Editing an antibody Fv against an ArsR-type helix-turn-helix protein

The surface covered by the starting antibody was mostly helical, with small hydrophobic side chains, scattered charges and an adjoining loop. It belonged to an HTH ArsR-type domain-containing protein from Actinophytocola sp., possibly represented here by a single domain. Nobody measured binding; all structures and outcomes came from a prediction model.

Target sequence: MDHDEVAERRFDVSRALDNRVRLAVLCALAAGDVPVADLVERMGGTVPGHLTVLRAAGLVDTGLAGRVRLASLHVVALLRALDAVASVERQPSG

Starting Fv: VH: EVQLVESGGGLVQPGGSLRLSCAASGFTFSDSFMHWVRQAPGKGLEWVAYILPEVSNTSYADSVKGRFTISADTSKNTAYLQMNSLRAEDTAVYYCARDYNGVAGLLDYWGQGTLVTVSS VL: DIQMTQSPSSLSASVGDRVTITCRASQSIGNTLAWYQQKPGKAPKLLIYSAYNLQSGVPSRFSGSRSGTDFTLTISSLQPEDFATYYCQQFNANTDTITFGQGTKVEIK

In silico complex, binder last:
């Protein structure tokens, strides 16, 4: 894969992650696929737009009958890495 | 085999109303987004509205908000477009289209279209 | 709102030519862009989704690319069945609405 293509895709992934609803959607998918209707009920009517952004970034994919899933185990690993970084406690000075 | 068949088009006077139907088969209707897209004679494509039938989640183009209502009857695998307060600029072929991937904006199957003419 | 400016509005080409059609978004949209082909009297047909991905059943001579907010559809070697009008399409995730470009008519030279 071309270095320029990887850089473009990395940027797209970063932008897709920069949204609280999109992060919540990704977390909801960690345990398995979910119908789009369930995501709309849980998170509101703006979910279709968020799913379109996530899919375009390669983070989600669709299964049969409109079920949404994480696109790969790499996305699972990404979410776990983000959680790990976010959970690091800062040590107080002194 | 996926099939979408539009019906209900015709000639109507300005200010009138018309209801279009889109009969669907060959896929799980309630879980797919259903869209209406129109094309005025000799012009480009203009998206009108979508619905996610199972939860009645909808969105509309600004040009039709308040005048058009999209709906669905999952027991009949049919989407509808109720068009009120019709104007000459609503004259177009109206297509229904399916979003197969369960996310809005990927219109992978389209019907044949039905013509709506709004004229005095 | 996001505006999609498609160019050219029309072009003439011969069978075997490489054809390039461009769509520019008025703001950043990532890869949320699709390309459609429409022949006279027929419904549009999806060619490419998410800027790069070829829809099942679409010939490999069609490809999509992106540079920033500029998106390109390329037909590497034009065939007789490719004379049609092409549209780009964007989904606006902020408003949950769809916008099509103005269209590009590809005609026999």
């Amino acid at each position: 894969m071309d270095h320029d293509e990887v850089a473009e895709r990395r940027f797209d992934v970063s932008r897709a992650l920069d949204n609280r609803v999109r992060l919540a959607v990704l977390c909801a998918l960690a345990a398995g696929d979910v119908p789009v209707a369930d995501l709309v009920e849980r998170m509101g009517g703006t979910v279709p737009g968020h799913l379109t952004v996530l899919r375009a970034a390669g983070l989600v994919d669709t299964g049969l009958a409109g079920r949404v899933r994480l696109a790969s185990l790499h996305v699972v690993a990404l979410l776990r890495a983000l959680d790990a970084v976010a959970s690091v406690e800062r040590q107080p000075s002194g | 085999e996926v099939q979408l068949v539009e019906s209900g088009g015709g000639l109507v006077q300005p200010g009138g109303s018309l209801r279009l139907s889109c009969a669907a088969s060959g896929f799980t209707f309630s879980d797919s987004f259903m869209h209406w897209v129109r094309q005025a004679p000799g012009k480009g494509l203009e998206w009108v509205a979508y619905i996610l039938p199972e939860v009645s989640n909808t969105s509309y183009a600004d040009s039709v908000k308040g005048r058009f209502t999209i709906s669905a009857d999952t027991s009949k695998n049919t989407a509808y477009l109720q068009m009120n307060s019709l104007r000459a600029e609503d004259t177009a072929v109206y297509y229904c289209a399916r979003d197969y991937n369960g996310v809005a904006g990927l219109l992978d199957y389209w019907g044949q279209g039905t013509l709506v003419t709004v004229s005095s | 709102d996001i505006q999609m400016t498609q160019s050219p509005s029309s072009l003439s080409a011969s069978v075997g030519d490489r054809v390039t059609i461009t769509c520019r978004a008025s703001q950043s949209i990532g890869n949320t862009l699709a390309w459609y082909q429409q022949k006279p009297g027929k419904a549009p047909k999806l060619l490419i989704y998410s800027a790069y991905n070829l829809q099942s059943g679409v010939p490999s001579r069609f490809s999509g690319s992106r540079s920033g907010t500029d998106f390109t559809l390329t037909i590497s070697s034009l065939q007789p069945e490719d004379f049609a009008t092409y549209y780009c399409q964007q989904f606006n995730a902020n408003t949950d609405t769809i916008t099509f470009g103005q269209g590009t008519k590809v005609e026999i030279k």

HC and LC mark the antibody's heavy and light chains, each numbered sequentially. Initially, HC CDR-H2 lay over target Val36 to Glu41, CDR-H3 reached target Leu51, Thr52, Arg55 and Thr62, and the LC stretched to target Glu8, Asp12 and Arg15. Each mutant was built from and compared with the incumbent, the best design up to then.

1. HC Glu54Asp changed a CDR-H2 glutamate that rested against target Ala37. The edit was predicted to make binding much worse, and no reliable complex emerged. Aspartate keeps the charge but loses a methylene, so reach may have mattered, though that modest contact hardly explains so large a drop.

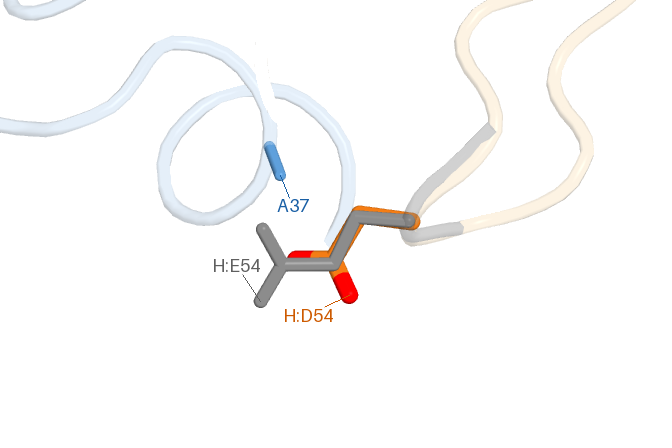
HC Glu54Asp beside target Ala37, with the old side chain gray, the new one orange and target residues blue. These views use one predicted model apiece and draw its polar contacts as dashes; a bond that most other predictions lack is treated as absent in the text.

2. HC Gly102Ile replaced a CDR-H3 glycine that only grazed target Val36, Leu51, Thr62 and Gly66. This mutant was predicted to bind less avidly than the incumbent. Its placement was uncertain, but a branched side chain could have crowded the site or restricted the loop's backbone.

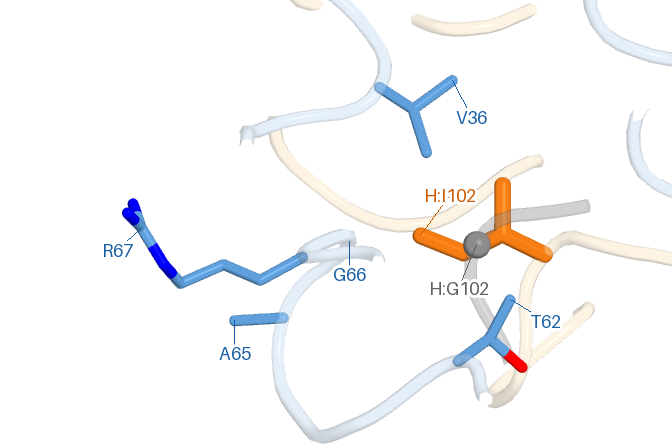
HC Gly102Ile near target Val36, Thr62 and Gly66.

3. HC Asn101His + LC Ile29Leu altered an asparagine that touched target Thr62 and made a backbone hydrogen bond to it, and an isoleucine that brushed target Arg15. Predicted binding came out weaker. The model gave no dependable arrangement, and neither edit could be blamed individually.

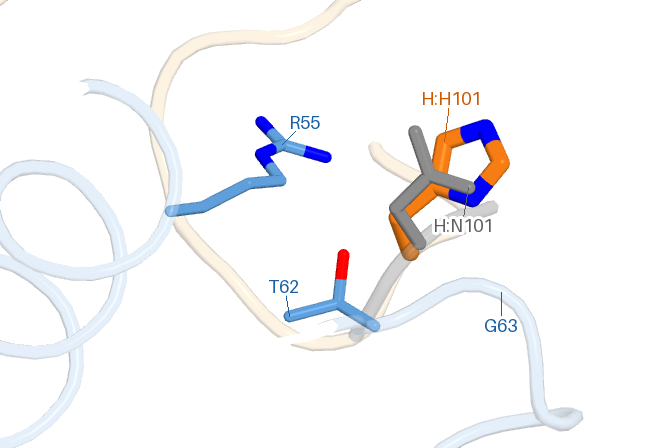
HC Asn101His with target Arg55, Thr62 and Gly63.

4. HC Leu52Tyr + HC Ala104Tyr replaced a leucine lying on target Val36 and Ala37, and an alanine whose backbone hydrogen-bonded to target Thr52. Swapping these in was expected to leave a far weaker binder. The Fv could not be placed with confidence; perhaps one or both rings were too bulky for such close quarters.

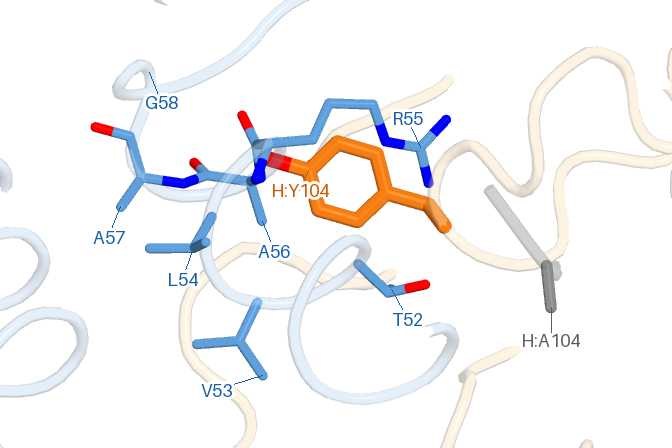
HC Ala104Tyr, overlaid on the earlier design's pose, near target Thr52, Arg55 and Ala56.

5. LC Ser50Asp changed a CDR-L2 serine at the fringe of target Arg55 and Ala56. What it produced in the model was tighter binding, and it became the incumbent. The aspartate formed a salt bridge with target Arg55, which apparently outweighed the loss of HC Asn101's packing against target Thr62.

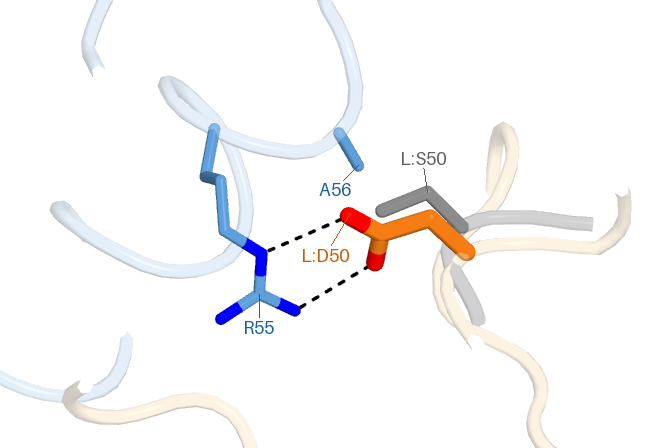
LC Ser50Asp next to target Arg55 and Ala56.

6. HC Leu52Met + LC Asp96Tyr revisited the leucine by target Val36 and Ala37 and replaced a CDR-L3 aspartate hydrogen-bonded to the backbone of target Gly49. The pair made predicted binding much worse. The methionine contacted target Val40 instead, and the tyrosine lay on target Pro48 and Gly49 without the hydrogen bond. HC Asn101 also lost its bond to target Thr62. New contacts, including HC Asn57 bonding to target Gly45, seemingly did not compensate.

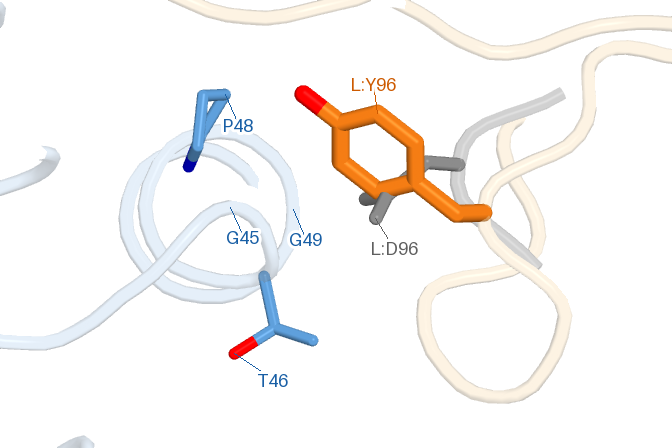
LC Asp96Tyr among target Thr46, Pro48 and Gly49.

7. LC Asp96Asn changed only that aspartate, the partner of the target Gly49 backbone. The mutant was expected to bind about as well as the incumbent and was not kept. Asparagine preserved the hydrogen bond, suggesting that the charge was dispensable.

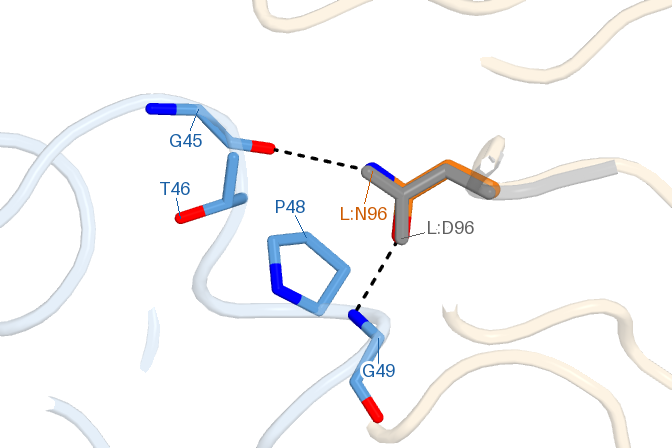
LC Asp96Asn beside target Pro48 and Gly49.

8. HC Val103Ala + LC Thr32Tyr replaced a valine that touched target Pro48 and Leu51 and made a backbone hydrogen bond to target Thr52, and a threonine against target Thr52 and Ala56. Computed binding came out far weaker. The alanine retained only target Leu51 and the tyrosine only target Thr52, so either edit could have spoiled the fit along this helix.

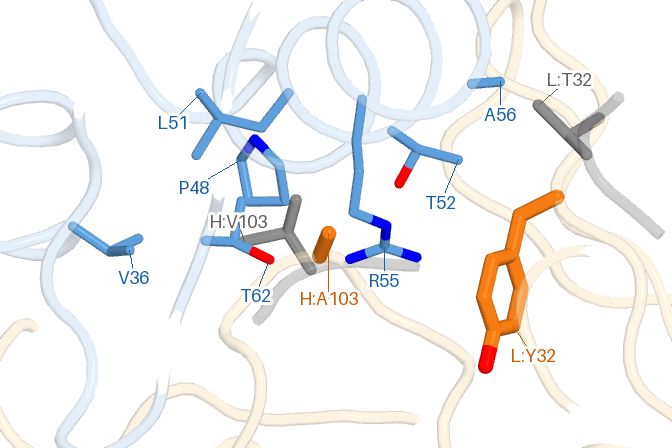
HC Val103Ala + LC Thr32Tyr around target Pro48, Leu51, Thr52 and Ala56.

9. HC Tyr100Gln removed a ring resting on target Ala65. The swap was expected to leave an equally good binder, and the incumbent stayed. Glutamine merely skimmed the target's Gly63 to Gly66 loop, while HC Asn101 regained its packing on target Thr62. The ring apparently contributed little.

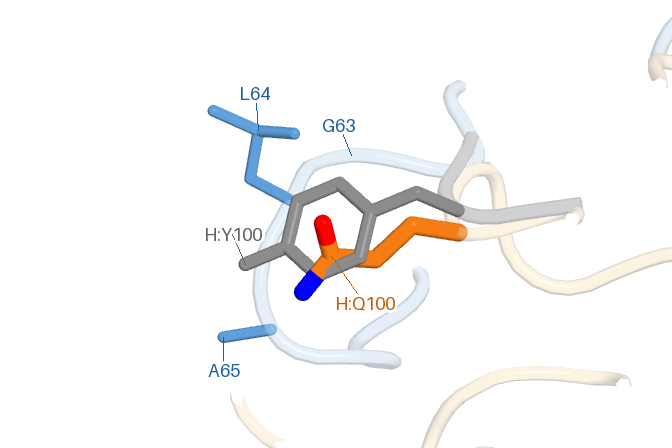
HC Tyr100Gln by target Gly63, Leu64 and Ala65.

10. HC Val103Ile + LC Thr32Tyr returned to the valine at target Pro48, Leu51 and Thr52 and the threonine at target Thr52 and Ala56. The predicted result was much weaker binding. Isoleucine shifted to target Arg55 and Thr62, while tyrosine touched target Thr52, Val53 and Ala56. Sharing the tyrosine with mutant 8 made it a suspect, but both mutants also lost the valine.

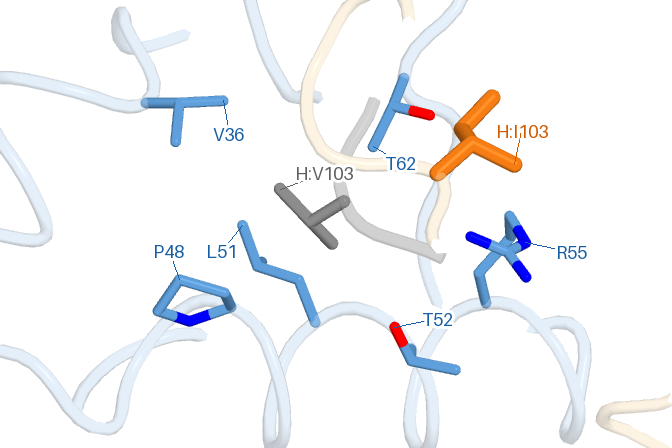
HC Val103Ile amid target Leu51, Thr52, Arg55 and Thr62.

11. HC Asn57Asp put a charge on a CDR-H2 residue that leaned on target Val40. The edit was predicted to make binding worse. Aspartate lost that contact and only brushed target Gly45 and Pro48. This uncharged patch probably offered a carboxylate little in exchange for its water.

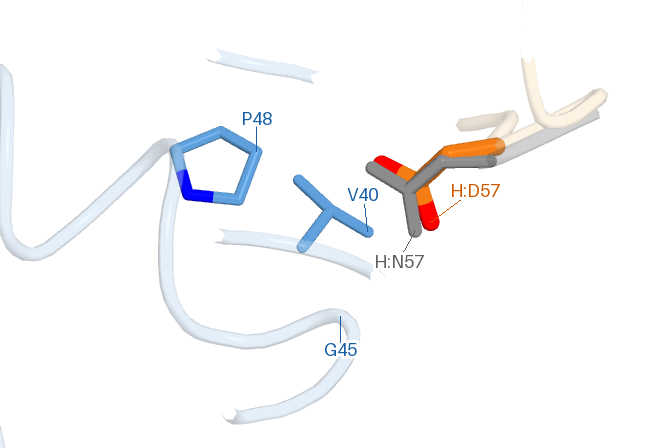
HC Asn57Asp near target Val40, Gly45 and Pro48.

12. HC Ala104Pro + LC Asp50Ser replaced an alanine by then only grazing target Thr52 and Arg55, and the aspartate paired with target Arg55. The mutant was predicted to bind less avidly. Proline gained contacts with target Pro48 and Thr52 and a backbone hydrogen bond to target Arg55, but serine gave up the salt bridge. Given mutant 5, that loss was a plausible cause.

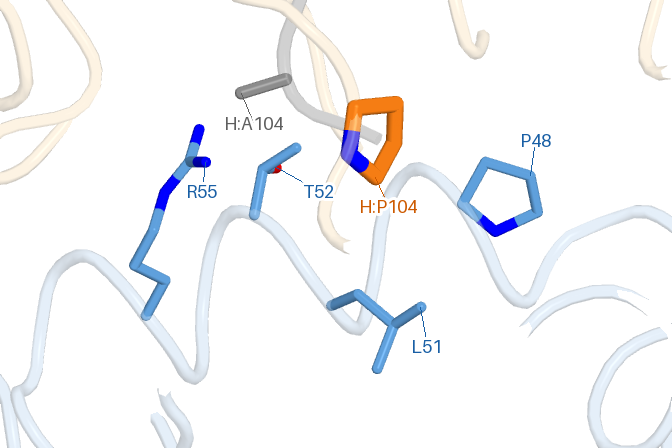
HC Ala104Pro with target Pro48, Thr52 and Arg55.

13. HC Gly105Asp added a side chain at a CDR-H3 position with no consistent target contact. Modelled binding came out stronger, and this mutant took over as incumbent. The aspartate sat against target Thr52 and formed a salt bridge with target Arg55. An arginine can engage carboxylates from different directions, which probably let it share HC Asp105 and LC Asp50.

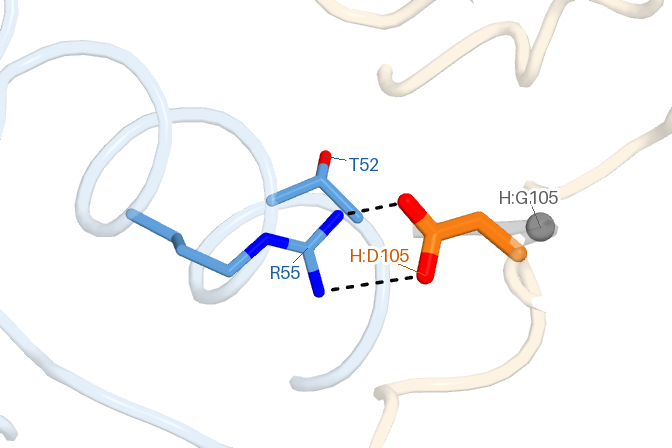
HC Gly105Asp facing target Thr52 and Arg55.

14. HC Val103Asp replaced the valine, then nestled against target Leu51 and Thr52. Swapping in aspartate was predicted to leave a far weaker binder. It made a salt bridge to target Arg55 and a hydrogen bond to target Thr62, but the Leu51 contact disappeared, as did HC Asn101's backbone bond to target Gly63. More acid near an already paired arginine was apparently a poor trade for hydrophobic packing.

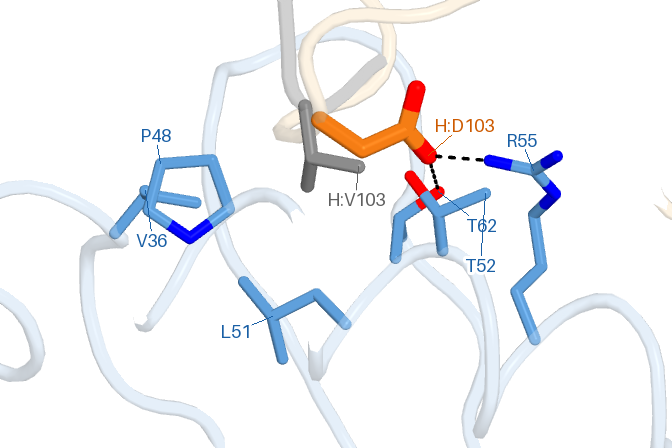
HC Val103Asp among target Leu51, Thr52, Arg55 and Thr62.

15. HC Tyr100Val + LC Phe91Arg replaced the ring on target Ala65 and another spanning target Pro48, Gly49 and Thr52. Together they produced tighter predicted binding and became the incumbent. Valine made no lasting target contact, arginine kept only target Thr52, and LC Thr32 picked up target Val53. These contacts did not explain the gain, and neither edit was tested alone.

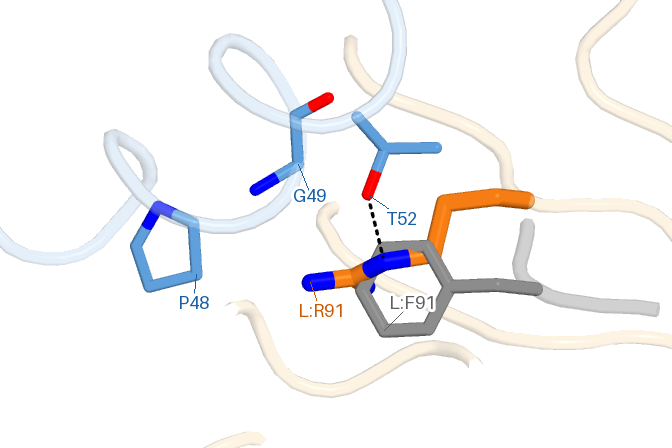
LC Phe91Arg beside target Pro48, Gly49 and Thr52.

16. HC Phe33Ile + LC Gly30Asn changed a CDR-H1 ring lying on target Val36 and Pro48, and a glycine in faint contact with target Asp12 and Arg15. The pair made computed binding much worse. Isoleucine reached only target Pro48, asparagine remained peripheral, and HC Asn101 lost its hydrogen bond to target Thr62. Losing the ring's coverage was a reasonable explanation, though the glycine could also have mattered.

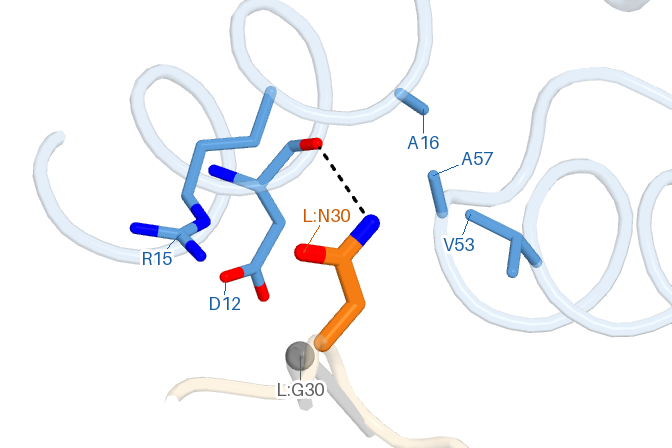
LC Gly30Asn near target Asp12, Arg15 and Val53.

17. LC Asp50Ser + LC Arg91Ala removed the aspartate that paired with target Arg55 and touched target Ala56, and the arginine against target Thr52. This mutant was expected to bind far less avidly, and no trustworthy complex was obtained. The result fitted a role for the salt bridge, although the effects could not be separated.

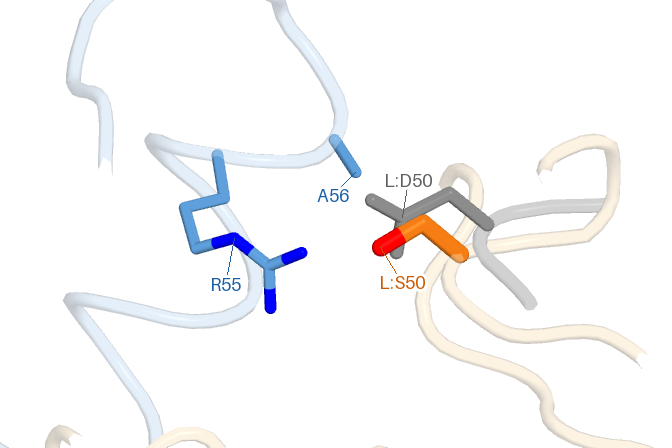
LC Asp50Ser by target Arg55 and Ala56.

The best design overall was mutant 15, carrying HC Tyr100Val + HC Gly105Asp + LC Ser50Asp + LC Phe91Arg. It had a confidently modelled interface and was predicted to bind far better than the starting Fv.

Final Fv: VH: EVQLVESGGGLVQPGGSLRLSCAASGFTFSDSFMHWVRQAPGKGLEWVAYILPEVSNTSYADSVKGRFTISADTSKNTAYLQMNSLRAEDTAVYYCARDVNGVADLLDYWGQGTLVTVSS VL: DIQMTQSPSSLSASVGDRVTITCRASQSIGNTLAWYQQKPGKAPKLLIYDAYNLQSGVPSRFSGSRSGTDFTLTISSLQPEDFATYYCQQRNANTDTITFGQGTKVEIK

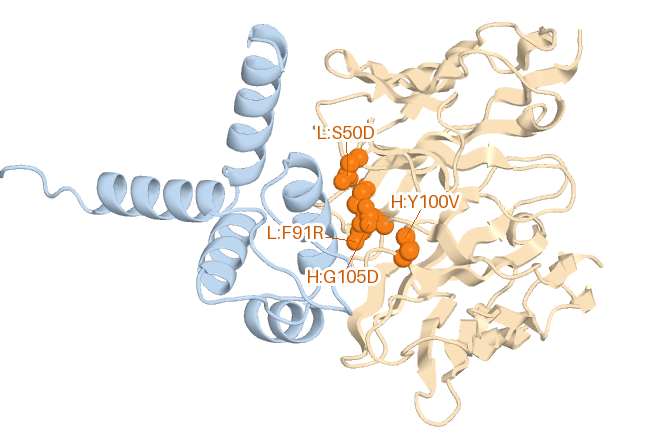
The whole final complex, with the target pale blue, the binder pale orange and side chains that differ from the start as orange spheres.

For this target, the predictions favored acidic side chains at LC 50 and HC 105, both addressing target Arg55, beside a compact hydrophobic valine at HC 103 against target Leu51. They favored keeping HC Phe33, Leu52 and Glu54 over the target's Val36, Ala37 and Pro48 patch, neutral Asn at HC 57, and Asp or Asn at LC 96. HC Asn101 held the target's Thr62 and Gly63 through backbone bonds, whereas HC 100 needed no ring. LC Ser28 at target Arg15 and framework LC Arg66 at target Glu8 and Asp12 also carried the interface, though neither was varied.

The predictions disfavored acid at HC 57 or HC 103, shortening HC Glu54 and replacing HC Gly102 with a bulky residue. Tyrosine at HC 52, HC 104, LC 32 or LC 96 also looked best avoided, although that evidence came only from paired edits.